Client: The target is a bacterial polymerase nucleotidyl transferase domain-containing protein: MDNEEYKEDIQKLSVEAIYNKYIISGDIWYFRNKYGYNWFEEYDRFKMFISNKLGVHYNDIAVAGSAKLGFSLNPKKNFRAFNDESDIDIIVISQKYFYLFWDSYRKDSYAEIRTPYFNKVCFSIFRKYIIFDGFSKTNPEYLKWLKKTQGFEKDLQLDFEIENDIHYRIFESWDAAKDYYMSSIAKAKKIIQEK

The starting nanobody, numbered sequentially along its chain: QVQLQESGGGLVQAGGSLRLSCAASGSSNYKFYWDWDRQAPGKQRELVATIDEDGDTDYADSVKGRFTISRDNAKNTVYLQMNSLKPEDTAVYYCNAIRLPDDDDLRSYWGQGTQVTVSS

Backbone model:
């Protein structure tokens, strides 16, 4: 699957069919491209490493976004190929982390801590995912998260020869993640169909 | 990849001035929301000053009238001018940036921090 095939599919297939073909797929372009033979073994090791560090089951961790597909699903990015400036996006399914960060953000709100994009973060929480980049760097739970993830990032990058930035997104459940990607595909279809 | 680099910290006597700089490398986008935080030993990190993508600024009460945040879009750089420094301003100062997405995810970046020490 490549971005030329996707450009046709986005016009012709239903949202559900695109989700099933591209998002449910077990293929992880970044690992296949990097490791070739036995890329599944390296991908399993990668998930296990993060699982042990975060205390989350490795089946609740997945590479997503352009690192998964080899290209962006976003028509506003012209479905550009994954490159050295791309992030490796990792989704983490955890009710524990989701409610921890929701509670922490709620406390910031009552403490009148200034946070940019308050409405965007609140909207994400309502849809059961966390946008860390909208949290104040003064938030104590976000700081603990940063210390943890930055604390192992160098080892993770050296062990897997990764030079790209690694970015995490928490979802409360796999259903929340599914809804997010279904919505993203639906928006992409509308953008392509309008004109 | 965007990387932030702080500079301009150091040792200064009370009543003195310092100017912190934070330059973003690896980016052609100048529409950041910027802030400066600080953390003194044994204290929680606190927000010091912000400048949004439109140039609107805001300050913590403890620094109003003494500190000024500004930016230079051509250099992709944010500054913190710190005047009338007090010993209680002693802290590690961090710059942070949030890139505005074009309907994409927010992306945030942070520096490693620069030490400011104000002696009495």
């Amino acid at each position: 699957m490549d971005n030329e095939e996707y450009k046709e599919d986005i016009q012709k297939l239903s949202v559900e069919a695109i989700y099933n073909k591209y998002i449910i797929s077990g293929d992880i372009w970044y690992f296949r491209n990097k490791y070739g033979y036995n890329w599944f073994e390296e991908y399993d090791r990668f998930k296990m490493f993060i699982s042990n560090k975060l205390g989350v089951h490795y089946n609740d961790i997945a590479v997503a976004g352009s690192a998964k597909l080899g290209f962006s699903l976003n028509p506003k990015k012209n479905f550009r190929a994954f490159n050295d400036e791309s992030d490796i996006d990792i989704i983490v399914i955890s009710q524990k982390y989701f409610y921890l960060f929701w509670d922490s953000y709620r406390k910031d709100s009552y403490a009148e801590i200034r946070t940019p994009y308050f409405n965007k973060v609140c909207f994400s929480i309502f849809r059961k995912y966390i946008i860390f980049d909208g949290f104040s760097k003064t938030n104590p739970e976000y700081l603990k998260w940063l210390k943890k993830t930055q604390g192992f990032e160098k080892d993770l990058q050296l062990d897997f020869e990764i030079e790209n930035d690694i970015h995490y997104r928490i979802f409360e459940s796999w259903d929340a993640a599914k809804d997010y990607y279904m919505s993203s595909i639906a928006k992409a279809k509308k953008i392509i169909q309008e004109k | 990849q965007v990387q932030l680099q702080e500079s301009g910290g150091g040792l200064v006597q009370a009543g003195g001035s310092l100017r912190l700089s934070c330059a973003a490398s690896g980016s052609s986008n100048y529409k950041f929301y910027w802030d400066w935080d600080r953390q003194a030993p044994g204290k929680q990190r606190e927000l010091v000053a912000t400048i949004d993508e439109d140039g609107d600024t805001d300050y913590a009460d403890s620094v109003k009238g003494r500190f000024t945040i500004s930016r230079d879009n051509a250099k992709n750089t944010v500054y913190l001018q710190m005047n009338s420094l007090k010993p209680e301003d002693t802290a590690v100062y961090y710059c942070n940036a949030i890139r505005l997405p074009d309907d994409d995810d927010l992306r945030s970046y942070w520096g490693q921090g620069t030490q400011v020490t104000v002696s009495s």

Consultant: Every structure and binding outcome here is computed, not measured.

Client: What do N96W, D104N and R107T do to the nanobody's CDR3?

Consultant: They are predicted to impair binding sharply, leaving no reliable pose. Binder Asn96 originally rests against target Lys137, while binder Asp104 forms a salt bridge with target Lys77, and binder Arg107 with target Asp87 and Asp89. Losing those charge pairs may hurt, as may tryptophan's bulk.

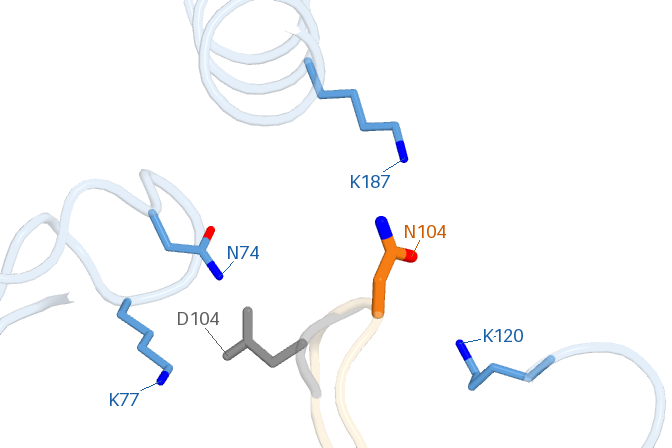
D104N overlaid on the earlier pose, with the old side chain gray, the new one orange and target Asn74, Lys77, Lys120 and Lys187 blue. The close-ups each come from a single predicted structure, whose polar contacts are dashed; the discussion ignores those that don't recur across predictions.

Client: And I98R with L106K, also in CDR3?

Consultant: Predicted binding is severely impaired. Binder Ile98 lies against target Pro116 and Tyr117, and binder Leu106 sits among target Tyr117, Lys120, Ile131 and Asp133. Positive charges probably suit this partly nonpolar surface poorly, and the mutant finds no dependable placement.

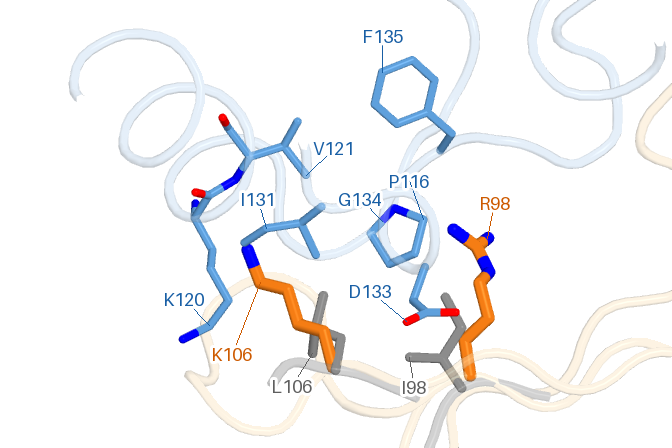
L106K and I98R overlaid on the earlier pose, near target Pro116, Lys120, Ile131 and Asp133.

Client: How about N96R with L106M?

Consultant: This mutant is predicted to impair binding, and its pose is uncertain. Arginine would bring like charge toward target Lys137, while methionine stays hydrophobic but loses leucine's branched shape. Either could be responsible.

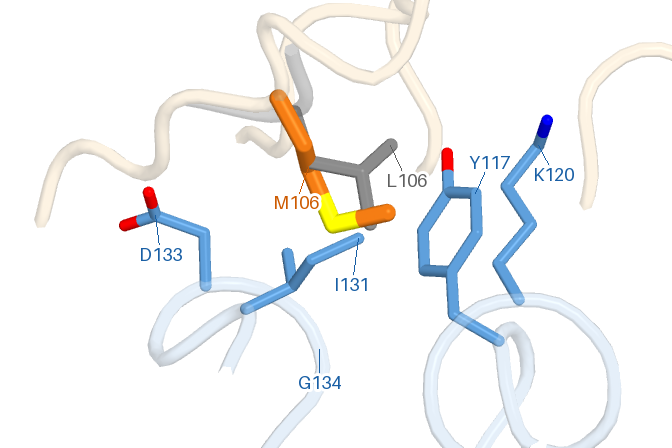
L106M beside target Tyr117, Lys120, Ile131 and Asp133.

Client: What about L100G, D103T and L106S?

Consultant: Together they are predicted to impair binding greatly, with no trustworthy pose. Binder Asp103 has no steady partner, but both leucines lean on target Tyr117. Glycine and serine would strip away that nonpolar cover, a plausible cause.

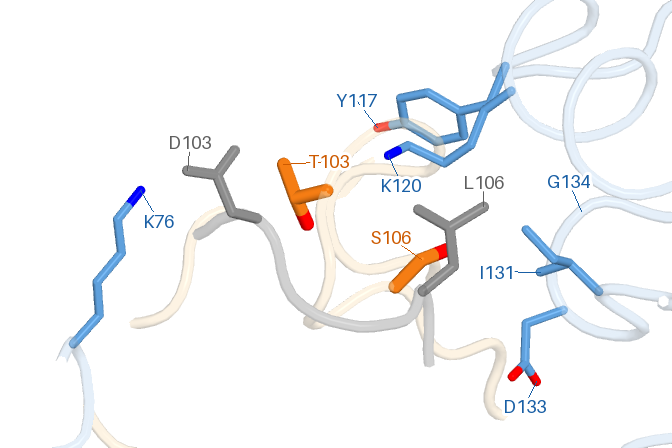
L106S and D103T overlaid on the earlier pose, near target Lys76, Tyr117 and Ile131.

Client: Suppose D56N in CDR2 joins I98V and L100P?

Consultant: That is predicted to improve binding greatly, and the mutant becomes the incumbent. Binder Val98 keeps isoleucine's contacts with target Pro116 and Tyr117, Pro100 only grazes that tyrosine, and Asn56 newly brushes target Arg114. The salt bridge to Arg114 passes from binder Asp58 to Asp52, while binder Tyr33 reaches target Thr115 and binder Glu53 meets target Tyr117. Smaller side chains and a stiffer loop may let the nanobody settle differently, though no substitution is isolated.

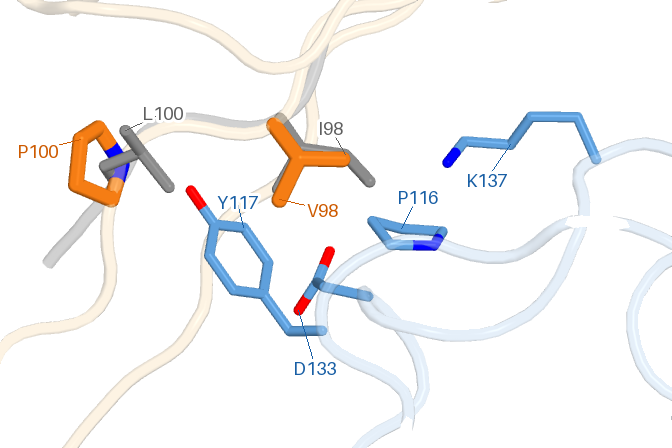
I98V and L100P beside target Pro116 and Tyr117.

Client: On that incumbent, what do N56H, D58G and P100L do?

Consultant: They are predicted to impair binding heavily, and docking becomes uncertain. Binder residues 56 and 58 both adjoin target Arg114, so that patch may be disturbed. Restoring leucine near target Tyr117 also gives up proline's backbone restraint.

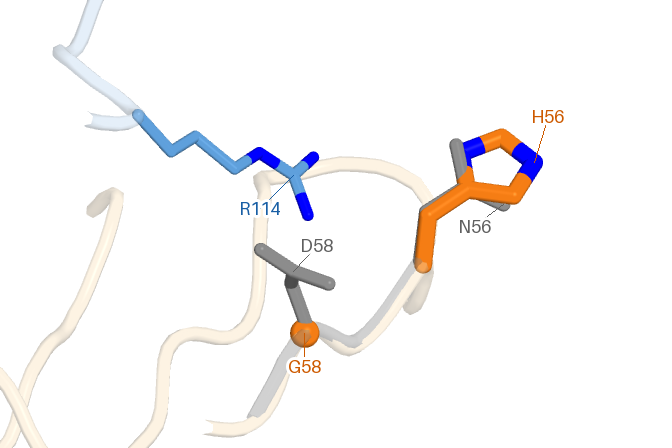
D58G and N56H overlaid on the earlier pose, beside target Arg114.

Client: And E53L with N96Y?

Consultant: Expect binding to be strongly impaired, with no settled pose. Binder Glu53 contacts target Tyr117, and leucine removes its polar end. Tyrosine is another large replacement for binder Asn96, suggesting limited room beside target Lys137, although each such replacement comes with other changes.

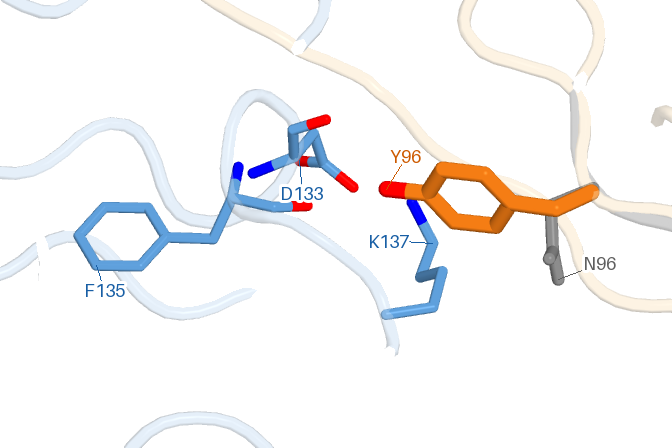
N96Y overlaid on the earlier pose, near target Asp133, Phe135 and Lys137.

Client: What happens with Y33P in CDR1 and D103R in CDR3?

Consultant: The prediction is badly impaired binding, without a credible pose. Proline removes the binder ring lying over target Thr115 and Pro116. In the incumbent, binder Asp103 pairs with target Lys76, so arginine could turn attraction into repulsion.

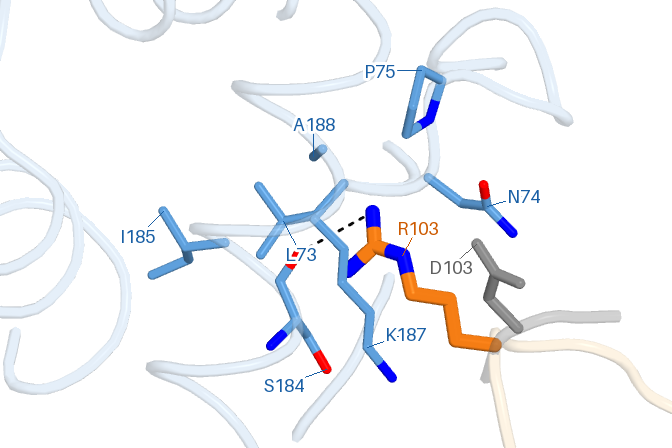
D103R near target Asn74, Pro75, Ser184 and Lys187.

Client: How does S28G in CDR1 fare with T57I in CDR2?

Consultant: The pair is predicted to improve binding and is carried forward. Binder position 28 makes no steady contact either way, and isoleucine, like threonine, just skims target Arg114, so direct contacts don't explain it. Elsewhere, binder Lys31 and Glu53 gain hydrogen bonds to target Tyr117, and binder Asp58 regains its salt bridge with target Arg114, while some CDR3 packing is lost.

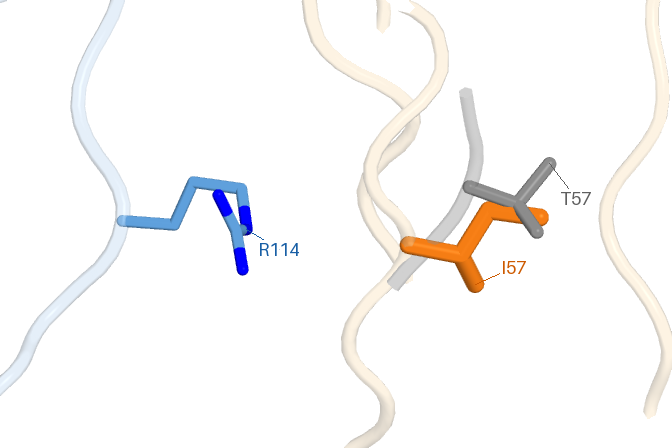
T57I beside target Arg114.

Client: What of D102Q, D105N and L106V?

Consultant: Binding is predicted to be greatly impaired, and the pose is unresolved. The mutant neutralizes binder Asp102, loosely near target Lys77 and Lys120, and binder Asp105, which pairs with target Arg169. Valine may also be too short to reproduce leucine's fit against target Tyr117 and Ile131.

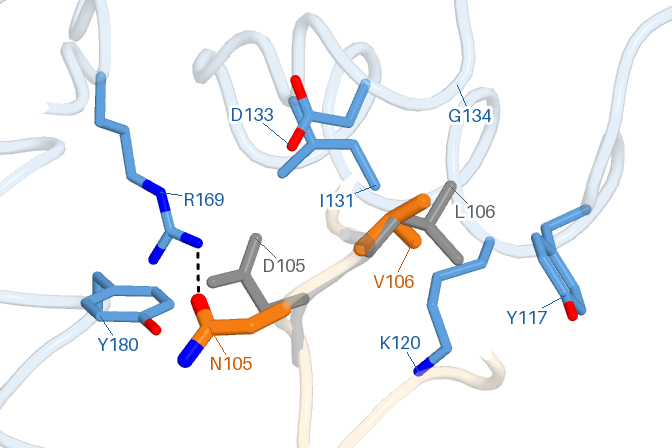
L106V and D105N near target Tyr117, Ile131 and Arg169.

Client: And D58G with R99H in CDR3?

Consultant: Predicted binding is essentially unchanged, so the incumbent stays. Binder residue 99 brushes target Tyr117 either way. Binder residues 58 and 52 both lose their salt bridges to target Arg114, while binder Ser108 gains a hydrogen bond to target Lys137. Those bridges therefore seem dispensable here.

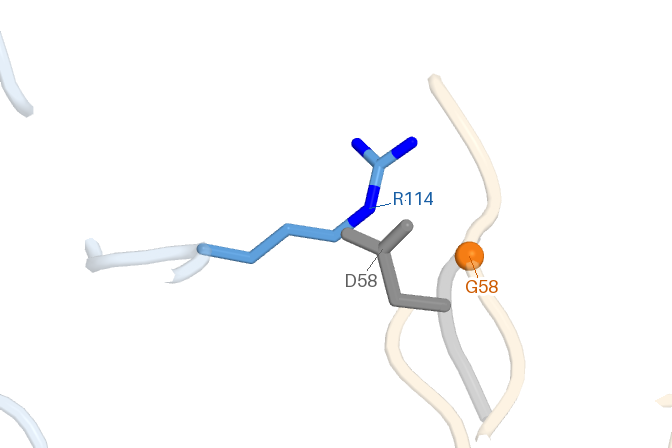
D58G beside target Arg114.

Client: What about D58N with D104P?

Consultant: They are predicted to impair binding steeply, leaving the placement in doubt. Binder Asp104 now pairs with target Lys187, rests on target Tyr180 and hydrogen-bonds through its backbone to target Arg169. Proline removes both its charge and its backbone NH. Since position 58 can lose its charge, D104P is the likelier cause.

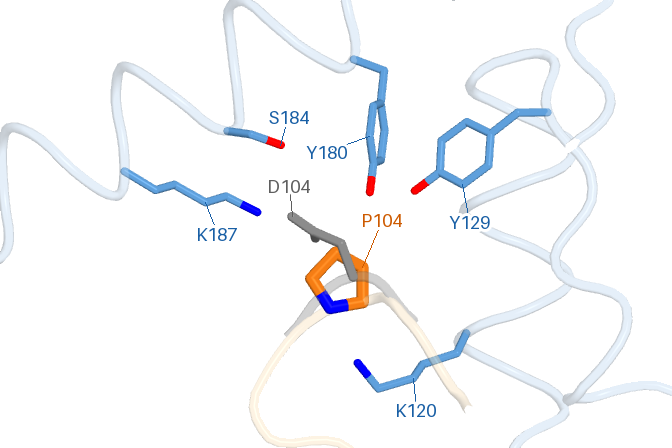
D104P near target Tyr129, Tyr180 and Lys187.

Client: How do T50D in CDR2 and D104Y fare?

Consultant: A large impairment of binding is predicted, though the mutant still docks. Binder residue 50 only grazes target Arg114, before and after. Binder Tyr104 nestles against target Phe123, Tyr180 and Lys187, but loses aspartate's salt bridge and backbone hydrogen bond. Aromatic packing may be a poor exchange, even with binder Asp103 taking over target Lys187; the new charge at 50 could also contribute.

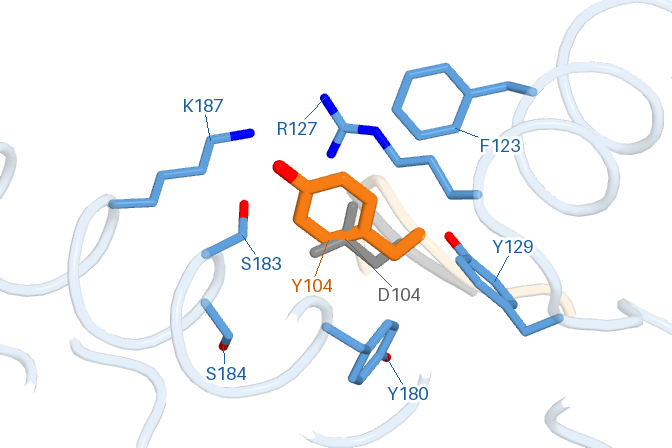
D104Y among target Phe123, Tyr180 and Lys187.

Client: And D58N with S108Y in CDR3?

Consultant: This is predicted to impair binding drastically, and no convincing pose emerges. Binder Ser108 sits against target Asp133, hydrogen-bonding through its backbone, and a bulky ring could pry them apart. Asparagine also gives up the salt bridge to target Arg114.

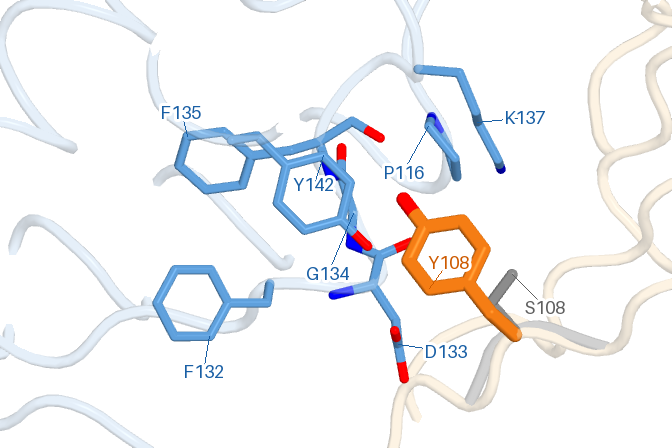
S108Y overlaid on the earlier pose, near target Asp133, Phe135 and Lys137.

Client: What about D52N in CDR2 with D105N?

Consultant: Predicted binding is again severely impaired, with no firm pose. Both substitutions keep roughly the same shape but drop the charge, one facing target Arg114, the other target Arg169. An earlier mutant tolerates losing the Arg114 bridges, so I suspect binder Asp105 matters more.

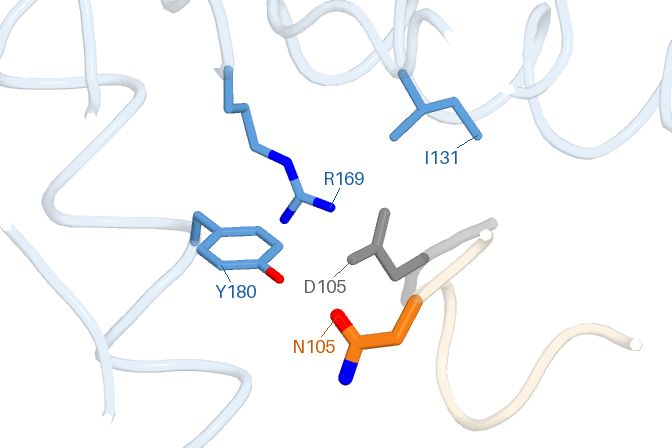
D105N beside target Ile131, Arg169 and Tyr180.

Client: What if N56D and I57T restore the starting residues there?

Consultant: The reversal is predicted to impair binding markedly, and the pose becomes unreliable. Binder Asn56 rests on target Arg114, which Ile57 merely skims. Aspartate might seem a natural partner for arginine, and the contacts don't explain the loss.

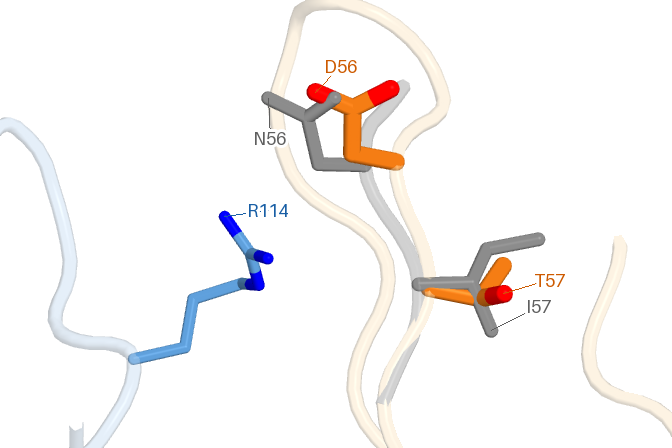
N56D and I57T overlaid on the earlier pose, beside target Arg114.

Client: And R99A with P101V in CDR3?

Consultant: They are predicted to improve binding greatly, giving a new incumbent. Binder Arg99 and Pro101 only brush target Tyr117 and Lys77 respectively, and neither replacement makes steady contact, while binder Tyr33 gains packing on target Arg114. The benefit may be indirect, through loop shape or less positive charge near a basic surface.

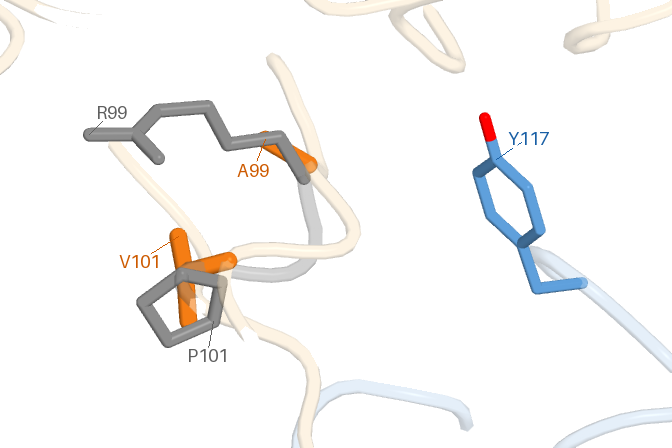
R99A and P101V near target Tyr117.

Client: Which design is best overall?

Consultant: That last mutant, which carries S28G, D56N, T57I, I98V, R99A, L100P and P101V. It has a confidently modelled interface and is predicted to bind far better than the start: QVQLQESGGGLVQAGGSLRLSCAASGSGNYKFYWDWDRQAPGKQRELVATIDEDGNIDYADSVKGRFTISRDNAKNTVYLQMNSLKPEDTAVYYCNAVAPVDDDDLRSYWGQGTQVTVSS

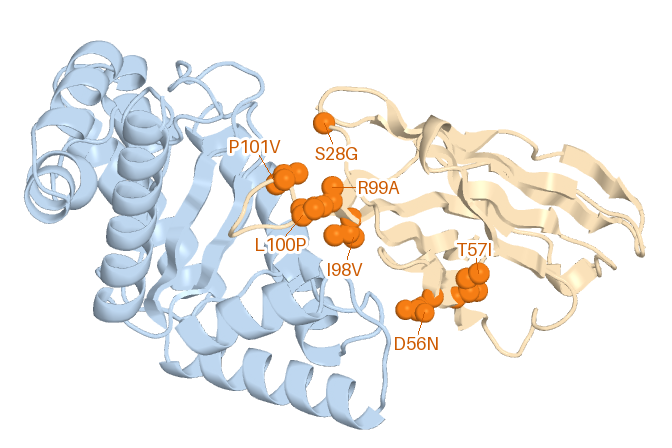
The final complex, target pale blue and binder pale orange, with side chains that differ from the start as orange spheres.

Client: So what does this target want from a binder?

Consultant: The predictions favor a CDR3 that matches the target's charges around a hydrophobic anchor. Binder Leu106 fits against target Tyr117 and Ile131. Binder Asp103, Asp104 and Asp105 meet target Lys76, Lys187 and Arg169 respectively, and binder Arg107 meets target Asp87 and Asp89. Small polar residues, binder Asn96 and Ser108, suit target Lys137 and Asp133.

Along target residues 114 to 117, they favor binder Tyr33's ring, compact Val98 and Pro100, and hydrogen bonds from Lys31 and Glu53. Binder Asn56 and Ile57 are worth keeping together, as are Ala99 and Val101, whereas the salt bridges to target Arg114 appear less essential.

Avoid replacing binder Leu106, enlarging residues 96 or 108, or removing the charges at 103 to 105 and 107. Because every mutant combines substitutions, these preferences remain inferences about individual positions.